# Reading a nanobody interface on an Hsp20/alpha crystallin family protein

The target is an Hsp20/alpha crystallin family protein with this sequence: MSEMANVEDKEEIKEIEEKSVKRVLIPEICMYDNKESTGYIMEVILPGVEKEDVKVKMNKDNLVIYGESDNIKYGGVFQLCCPVDHENAKSTYNNGLLKIEVPYIDELKDIIEVKIE

The starting binder is a nanobody (VHH) with this sequence: EVQVVESGGGLVQPGGSLRLSCAASGFSDPFSEFHVGWYRQAPGNQHERVAIIALGGRTYYPDSVKGRFTISRDNAKNTGYLQMNSLKSEDTAVYYCAAILLGYGQLDYWGQGTQVTVSS

Predicted starting complex, target first:
């Protein structure tokens, strides 16, 4: 399942590049730390794209955006400097603005004291 | 202008230690607004991220260096550091510091690199 999803992602990007009669653009992105500096807030600009035509994918190091309108296709892969807990990402979309909030990985989250015997 | 300068590289035997420094200057934003990262590149390879310290102080290391490398920073001195212990021949590379500012995308300001050579 996961390997087929990765192949589908690569094929989807390739199809945009090979079949595009429309312009293919990398969307503009604004990125900043949240107030506590515990994660990213990212805002992706997708003018003219309806919510159902937006696709957002993440792993620990990457954000992948796809969107399509009647006139323009958007595609981008953004490499994140700080690894993220992608399973806890949240997103909203309103009038061409995609907002993503995702925490950084907390490597000490499950730390426990090891008894010395 | 905006500068990032690495120092502290050199020749060391396996098992040895080095401390790299990353001096930042010329930024209009305070250094405390930047993430700091250390990357390395051996000939013929891509850059490898070996340490990151985020604004909140969280650190990340890949398994290849975890437990051996420690990133730190001194915001008052506009300086980042990488302490490298238990060095192996596989750690031989040019080490780059990056000051990373978020805003309109992600802006990475790189130094020129400092050579680290681990050899008998």
């Amino acid at each position: 399942m996961s390997e087929m999803a990765n192949v589908e992602d690569k094929e989807e990007i390739k199809e945009i590049e090979e079949k595009s009669v429309k312009r293919v653009l990398i969307p503009e992105i604004c990125m900043y730390d949240n107030k506590e500096s515990t994660g990213y807030i990212m805002e992706v600009i997708l003018p003219g794209v309806e919510k159902e035509d937006v696709k957002v994918k993440m792993n620990k190091d990457n954000l992948v955006i796809y969107g399509e309108s009647d006139n323009i296709k958007y595609g981008g892969v953004f490499q994140l400097c700080c690894p993220v807990d992608h399973e806890n990402a949240k997103s909203t979309y309103n009038n061409g603005l995609l907002k993503i909030e995702v925490p950084y990985i907390d490597e000490l989250k499950d730390i426990i004291e090891v008894k010395i015997e | 202008e905006v500068q990032v300068v690495e120092s502290g590289g050199g020749l060391v035997q396996p098992g040895g230690s080095l401390r790299l420094s990353c001096a930042a200057s010329g930024f209009s934003d305070p250094f405390s607004e930047f993430h700091v990262g250390w990357y390395r590149q051996a000939p013929g390879n891509q850059h490898e991220r070996v340490a990151i310290i985020a604004l909140g102080g969280r650190t990340y290391y890949p398994d290849s260096v975890k437990g051996r490398f420690t990133i730190s920073r001194d915001n008052a001195k506009n300086t980042g550091y990488l302490q490298m212990n238990s060095l192996k021949s596989e750690d031989t590379a040019v080490y780059y510091c990056a000051a990373i500012l978020l805003g309109y995308g992600q802006l990475d300001y790189w130094g020129q690199g400092t050579q680290v050579t681990v050899s008998s």

The target site combines strand residues I29 to D33, Y40 and Q79 with loop residues S37, T38, K60, D61, L80 to P83 and Y104 to E107. In the starting design, the binder's CDR3 loop runs along target I29 to Y32, CDR1 and CDR2 reach target D33, C81 and C82, and framework residue R49 forms a salt bridge with target D61.

Numbering is sequential along each chain and follows no antibody scheme. All structures and binding effects described here are computed, not measured. Each variant is built on and compared with the baseline, the best design up to that point.

## 1. What does Q106E do in CDR3?

Q106E sends computed binding sharply down. In the baseline, binder Q106 rests against target C81 and hydrogen-bonds to its backbone, but the variant has no reliable bound arrangement. Glutamate is nearly the same shape as glutamine, yet it is charged and cannot donate a side-chain hydrogen bond. Either difference could make it a poor partner for this stretch of backbone.

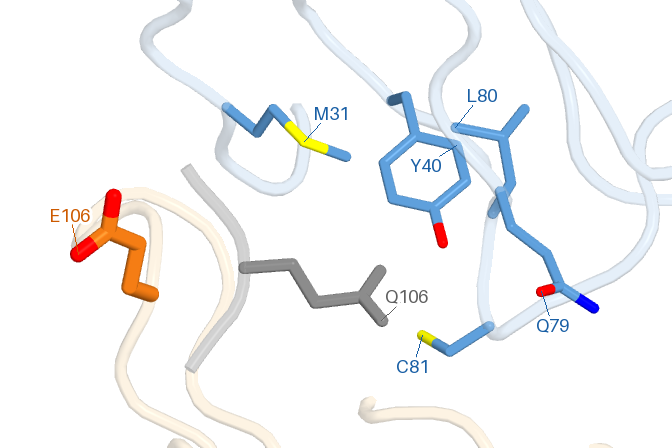
Q106E is laid onto the earlier design's pose, with the old side chain in gray, the new one in orange and target M31, Y40, Q79, L80 and C81 in blue. Only one of the repeated predictions is pictured each time, with dashes for its possible hydrogen bonds; a bond that most other predictions lack is treated as absent in the text.

## 2. How do H35Y and L55E fare together?

The pair is strongly disfavored by the calculation, which cannot place the binder with confidence. Binder H35, in CDR1, normally hydrogen-bonds to target D33 and touches C81 and C82, while binder L55, in CDR2, lies against the same aspartate. Tyrosine may not fit the histidine's space, and glutamate may repel D33, but the two effects cannot be separated.

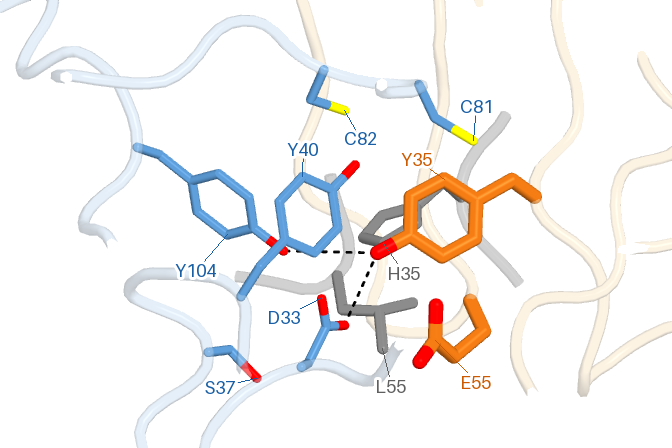
H35Y and L55E are shown with target D33, S37, Y40, C81, C82 and Y104.

## 3. What follows from R58L with I100L?

This variant is expected to be a much weaker binder. In the baseline, R58 of CDR2 touches target T38 and forms a salt bridge with target D106, and I100 of CDR3 sits against target C81. The substitutions remove a charge at one position and move a side-chain branch at the other. No dependable complex emerges to show which matters more.

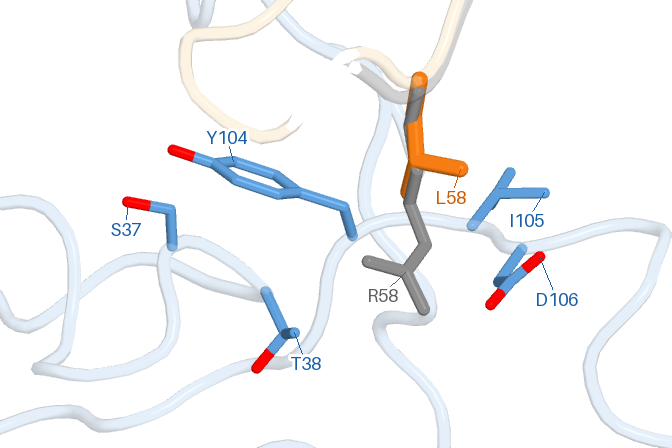
R58L is shown with target S37, T38, Y104, I105 and D106.

## 4. What is the effect of G103V in CDR3?

G103V is predicted to impair binding. The glycine makes a backbone-to-backbone hydrogen bond with target M31, whereas valine only grazes that residue. The losses spread: binder R58 leaves target T38, binder Y104 leaves target C30, and binder Q106 loses its bond to the target C81 backbone. A branched side chain probably keeps the loop from lying close along the strand.

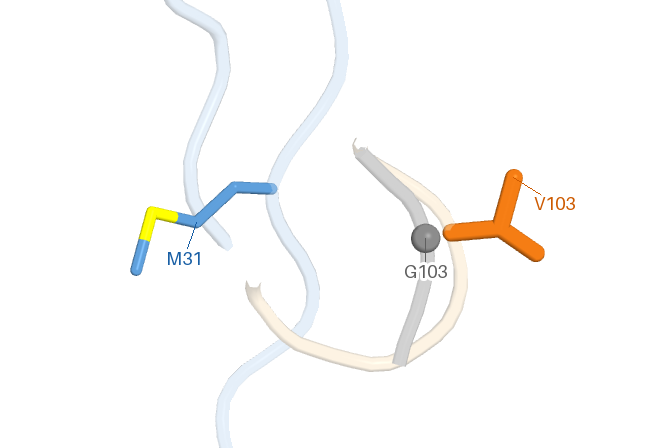
G103V is shown beside target M31.

## 5. How does the design respond to L55H and G105S?

Computed binding falls steeply, and the binder's position becomes uncertain. The substitutions alter the CDR2 leucine that meets target D33 and the CDR3 glycine whose backbone hydrogen-bonds to that of target I29. Glycine permits backbone shapes that serine adopts less easily, so the loop may be strained, although the histidine could also be responsible.

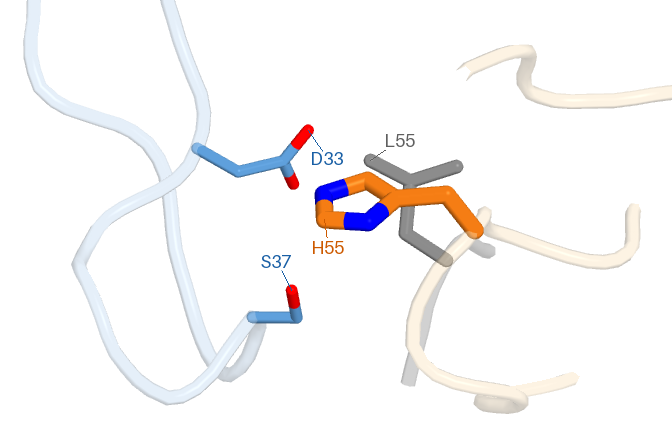
L55H is laid onto the earlier design's pose near target D33 and S37.

## 6. What happens with A54L and L55W in CDR2?

The calculation heavily disfavors this combination. In the baseline, binder A54 only brushes target C82 and Y104, and binder L55 contacts target D33. Enlarging both neighbors at once may overfill the space, but the variant yields no trustworthy complex in which to check that idea.

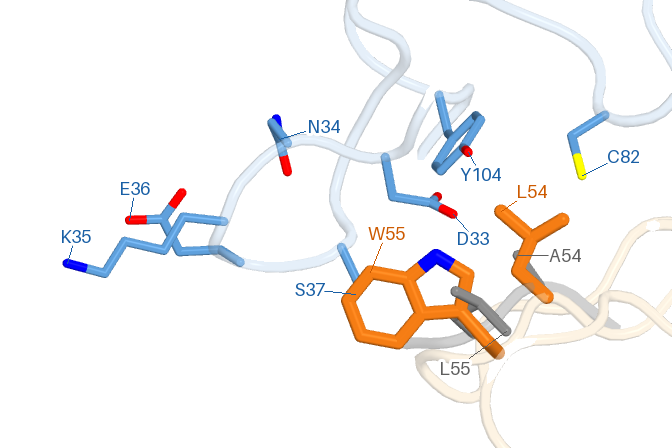
L55W and A54L are laid onto the earlier design's pose with target D33 to S37, C82 and Y104.

## 7. Where does R58A with G105S lead?

Computed binding goes down. Binder A58 still touches target D106, but without the arginine's salt bridge or its contact with target T38. Binder S105 loses the backbone bond to target I29, and the adjacent Q106 lets go of target C81.

New contacts, from binder H35 to target Y104 and between the backbones of binder G56 and target S37, do not compensate. Both substitutions remove interactions, so neither can take all the blame.

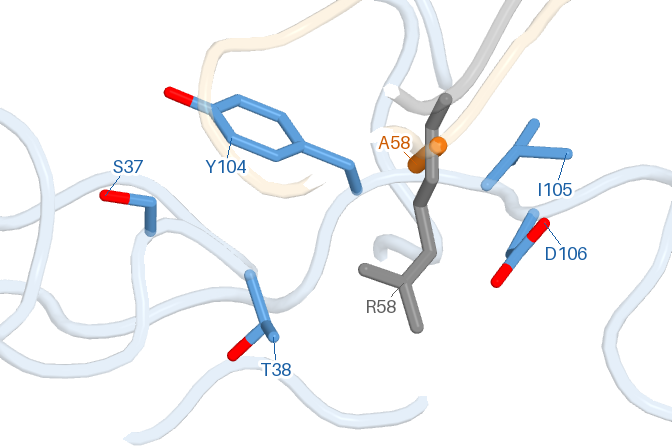
R58A is shown with target S37, T38, Y104, I105 and D106.

## 8. What does H35A do in CDR1?

H35A is predicted to impair binding severely, leaving no well-defined complex. Alanine cannot supply the histidine's hydrogen bond to target D33 and offers far less surface to target C81 and C82. Because the substitution stands alone, it shows that this side chain matters in the model, though not whether its bonding or its bulk matters more.

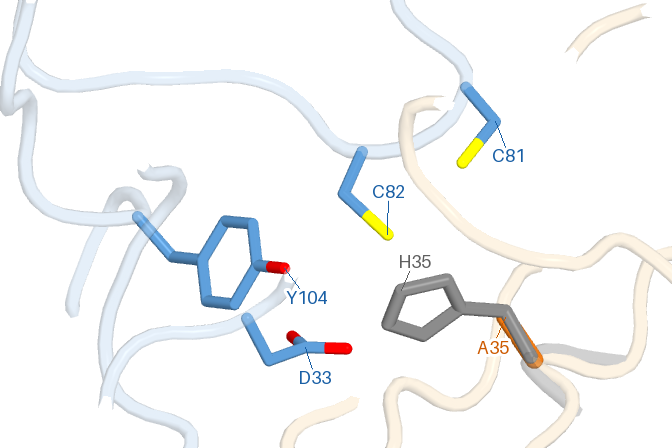
H35A is laid onto the earlier design's pose with target D33, C81, C82 and Y104.

## 9. How does L55P fare in CDR2?

The proline variant is expected to be a weaker binder. Binder P55 hardly reaches target D33, which the leucine lies against, and binder H35 loses its hydrogen bond to that aspartate. Binder R58 trades target T38 for target Y104, while binder Q106 loses its bond to the target C81 backbone. Proline's rigid ring may reshape CDR2 enough to disturb the wider interface.

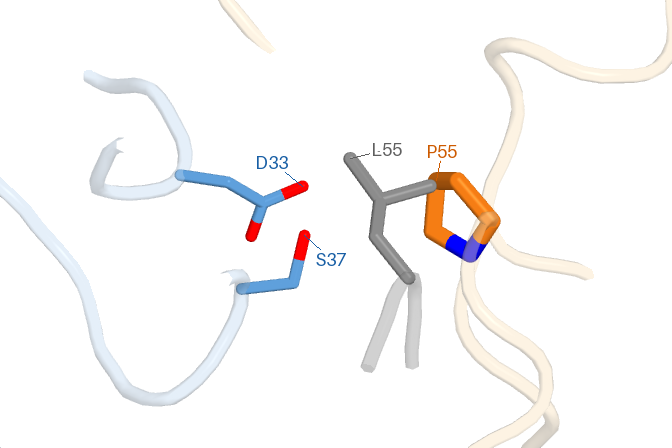
L55P is shown with target D33 and S37.

## 10. What comes of pairing L55N with G105I?

A large drop in computed binding follows, with no convincing placement of the binder. Asparagine replaces the leucine beside target D33, and bulky isoleucine replaces the glycine that bonds to the target I29 backbone. Crowding at the strand would fit the losses in both G105S variants, but position 105 has changed only alongside another substitution.

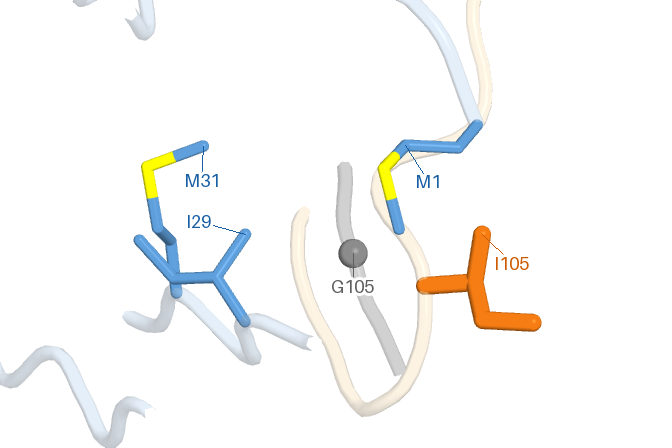
G105I is shown with target M1, I29 and M31.

## 11. What is the effect of R58I in CDR2?

R58I is favored by the calculation and joins the baseline. Isoleucine gives up the salt bridge to target D106, yet it stays in contact with target T38 and D106 and adds target Y104. Binder R49 also ends up near the like-charged target K60, a possible cost.

A compact nonpolar side chain appears to suit this patch better than a flexible charged one. That casts suspicion on I100L in variant 3, although leucine at 58 may simply fit differently from isoleucine.

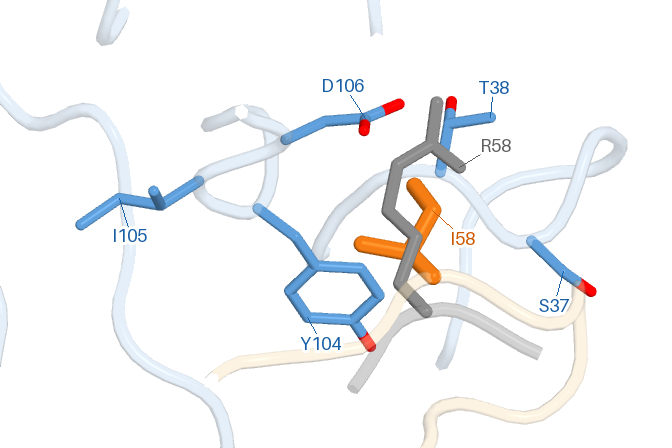
R58I is shown with target S37, T38, Y104, I105 and D106.

## 12. How do G56N and Y60R fare in CDR2?

Together they are predicted to weaken binding greatly, and the complex is no longer well defined. In the baseline, binder G56 skims target S37, and binder Y60 lies against target P83 and I105. Arginine would remove that aromatic surface and bring positive charge near target K60. Losing the glycine could also strain the loop, so the cause stays open.

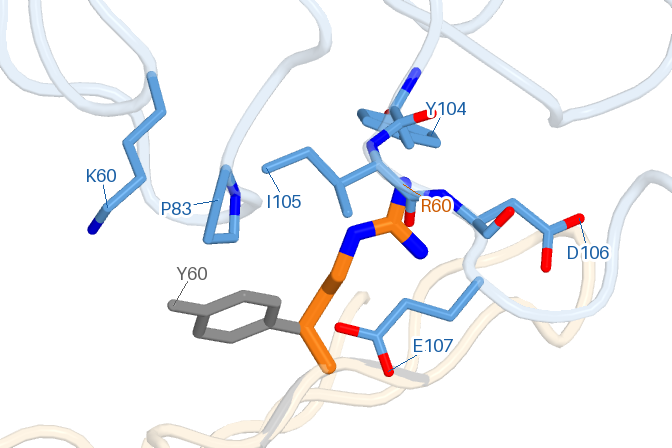
Y60R is laid onto the earlier design's pose with target K60, P83 and Y104 to E107.

## 13. What does L55K do in CDR2?

Computed binding goes up, and L55K is carried forward with R58I. Lysine keeps the leucine's contact with target D33 and adds a salt bridge to it. Its hydrocarbon stem can plausibly stand in for leucine while its tip complements the acid. This reading also fits the loss in variant 2, which includes the opposite charge here.

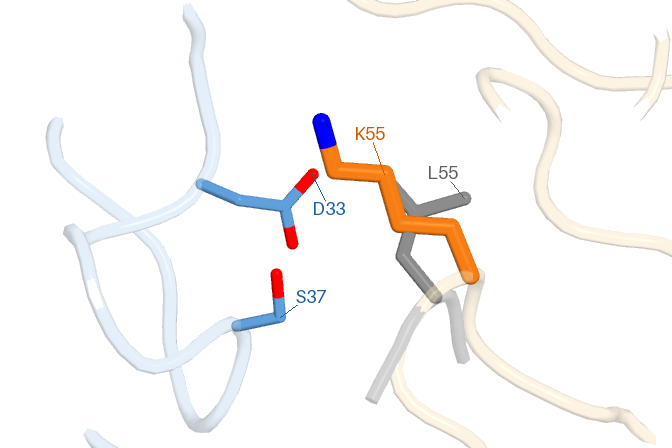
L55K is shown with target D33 and S37.

## 14. What happens with A54T and D108Y?

The pair is predicted to improve binding, and both substitutions enter the baseline. In CDR2, T54 keeps the contact that alanine now makes with target Y104 and adds target C82. In CDR3, Y108 reaches target C81, where aspartate has no stable partner.

Binder Q106 also gains contact with target M31 and hydrogen bonds to target Y40 and the Q79 backbone, while binder I52 leaves target C81. The fit around the cysteines seems closer, but the credit cannot be divided between the substitutions.

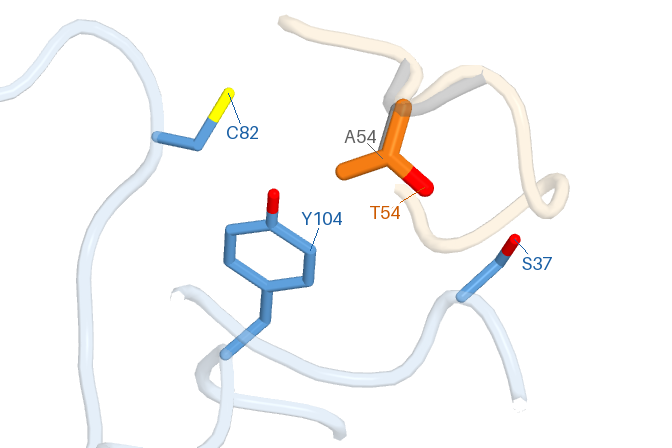
A54T is shown with target S37, C82 and Y104.

## 15. How does the design respond to Y108T in CDR3?

Y108T is disfavored by the calculation. Threonine does not maintain the tyrosine's contact with target C81. Binder G105 also loses its backbone bond to target I29, and binder Q106 moves off target L80. The ring may therefore both cover C81 and brace CDR3. This supports a role for Y108 in the previous gain without settling what T54 contributes.

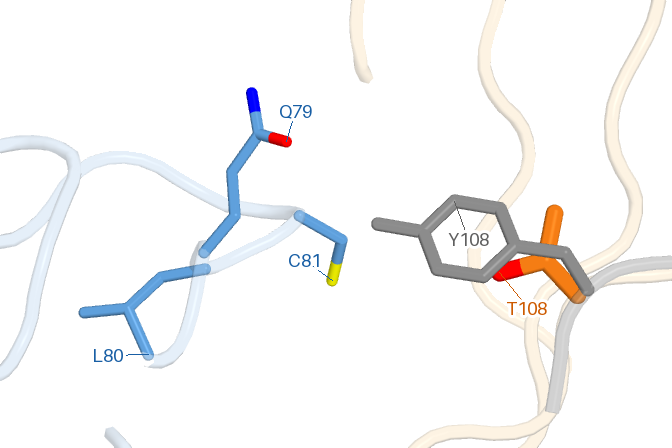
Y108T is shown with target Q79, L80 and C81.

## 16. What follows from H35W in CDR1?

H35W lowers computed binding. Tryptophan keeps the hydrogen bond to target D33 and the contacts with C81 and C82, and it presses against target D33, Y40 and Y104. However, the hydrogen bond that histidine makes to target Y104 in this baseline disappears.

Binder I52 shifts from target C82 to C81, and binder Y60 leaves target I105. The larger ring may be displacing its neighbors: touching more of the target need not mean fitting it better.

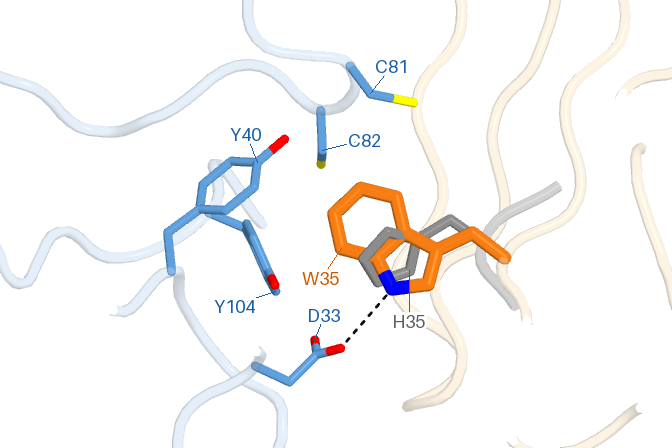
H35W is shown with target D33, Y40, C81, C82 and Y104.

## 17. What is the effect of S28T in CDR1?

Computed binding is essentially unchanged, so the baseline keeps S28. Neither serine nor threonine makes a lasting contact with the target, and an extra methyl group at this position apparently has little to act on.

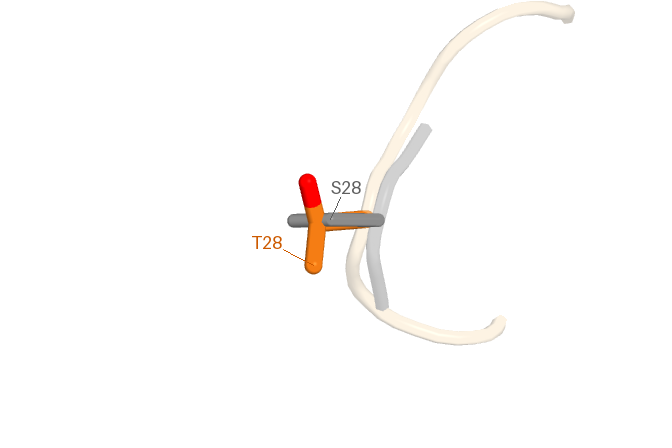
S28T is shown with no target residue close enough to be drawn.

## 18. How does I52M fare in CDR2?

I52M is expected to bind about as well as the baseline and is not adopted. Isoleucine touches target C82, and methionine reaches both C81 and C82. The added contact brings no clear benefit, and the contacts alone do not explain why.

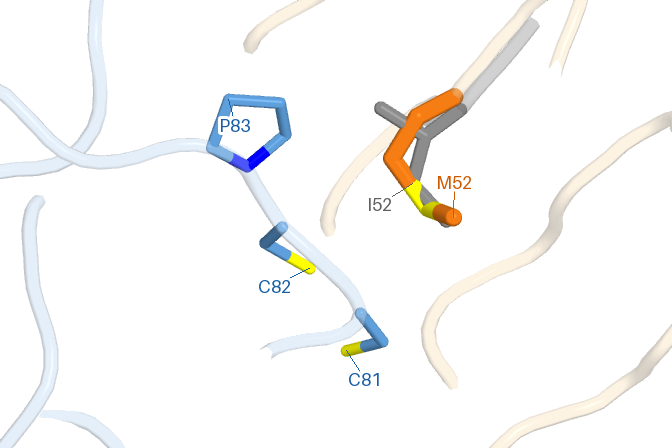
I52M is shown with target C81, C82 and P83.

## 19. What comes of G56R with L102G?

The calculation strongly disfavors this variant. In CDR3, L102 nestles against target M31, Y32 and Y40, whereas glycine makes only glancing contact with the strand. In CDR2, R56 goes well beyond the glycine's light touch on target S37, contacting S37 and T38 and bonding to the target E36 backbone.

Despite some other gains, binder T54 leaves target Y104 and binder I58 leaves target T38. Losing the leucine's nonpolar bulk is a likely cause, but the arginine may also unsettle CDR2.

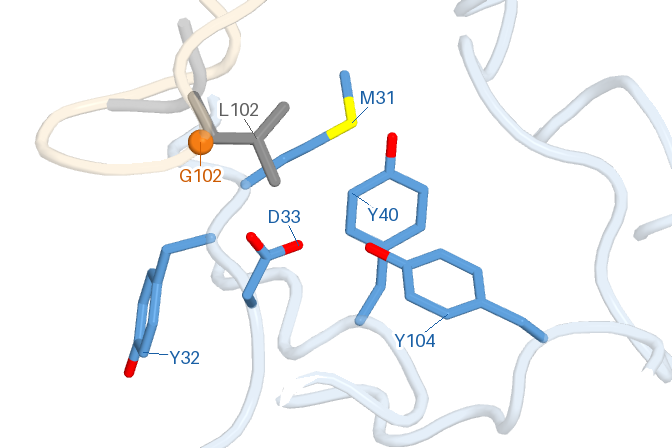
L102G is shown with target M31, Y32, D33, Y40 and Y104.

## The resulting design

The best design overall is variant 14, which carries A54T, L55K, R58I and D108Y. It is expected to be a much stronger binder than the starting nanobody, and its interface is predicted with confidence.

Its sequence is: EVQVVESGGGLVQPGGSLRLSCAASGFSDPFSEFHVGWYRQAPGNQHERVAIITKGGITYYPDSVKGRFTISRDNAKNTGYLQMNSLKSEDTAVYYCAAILLGYGQLYYWGQGTQVTVSS

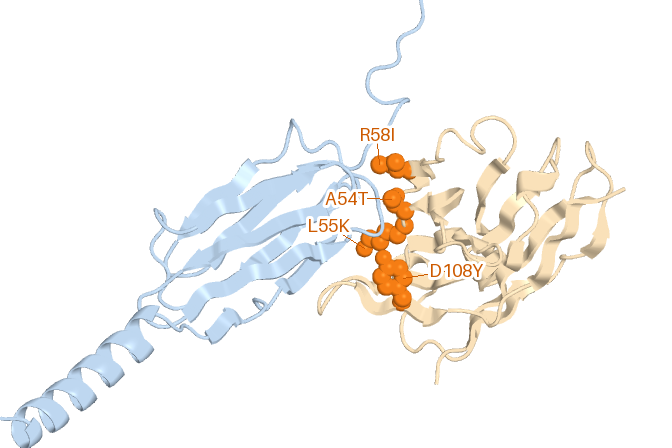
The whole final complex is shown with the target in pale blue, the binder in pale orange and the side chains that differ from the start as orange spheres.

## What the predictions favor against this target

The predictions favor a close fit around target C81 and C82, supplied by binder H35, I52, T54, I100, Q106 and Y108. Histidine at 35, which bonds to target D33 and Y104, is preferred to both alanine and tryptophan. Binder position 106 favors a neutral amide over an acid, and 108 favors an aromatic ring over threonine. Position 52 accepts either isoleucine or methionine.

Along the target strand, the favored design keeps binder G103 and G105 for backbone pairing, with nonpolar L102 against target M31, Y32 and Y40. The evidence is most direct for G103, the only one of these changed alone.

In CDR2, the calculation prefers isoleucine at 58, against target T38, Y104 and D106, and lysine at 55, beside target D33. The lysine's salt bridge is not retained in the final model, though its contact is. Binder Y60 covers target P83 and I105 and bonds to target K60. Framework R49 and K66 form salt bridges with target D61 and E107, respectively, but no substitution tests them.

The predictions argue against proline at binder position 55, an acid at 106 and a bulky side chain at 103. With less certainty, because they come from paired substitutions, they also discourage an acid facing target D33, large side chains at binder 54 and 55 together, and replacing binder G56, Y60, I100, L102 or G105.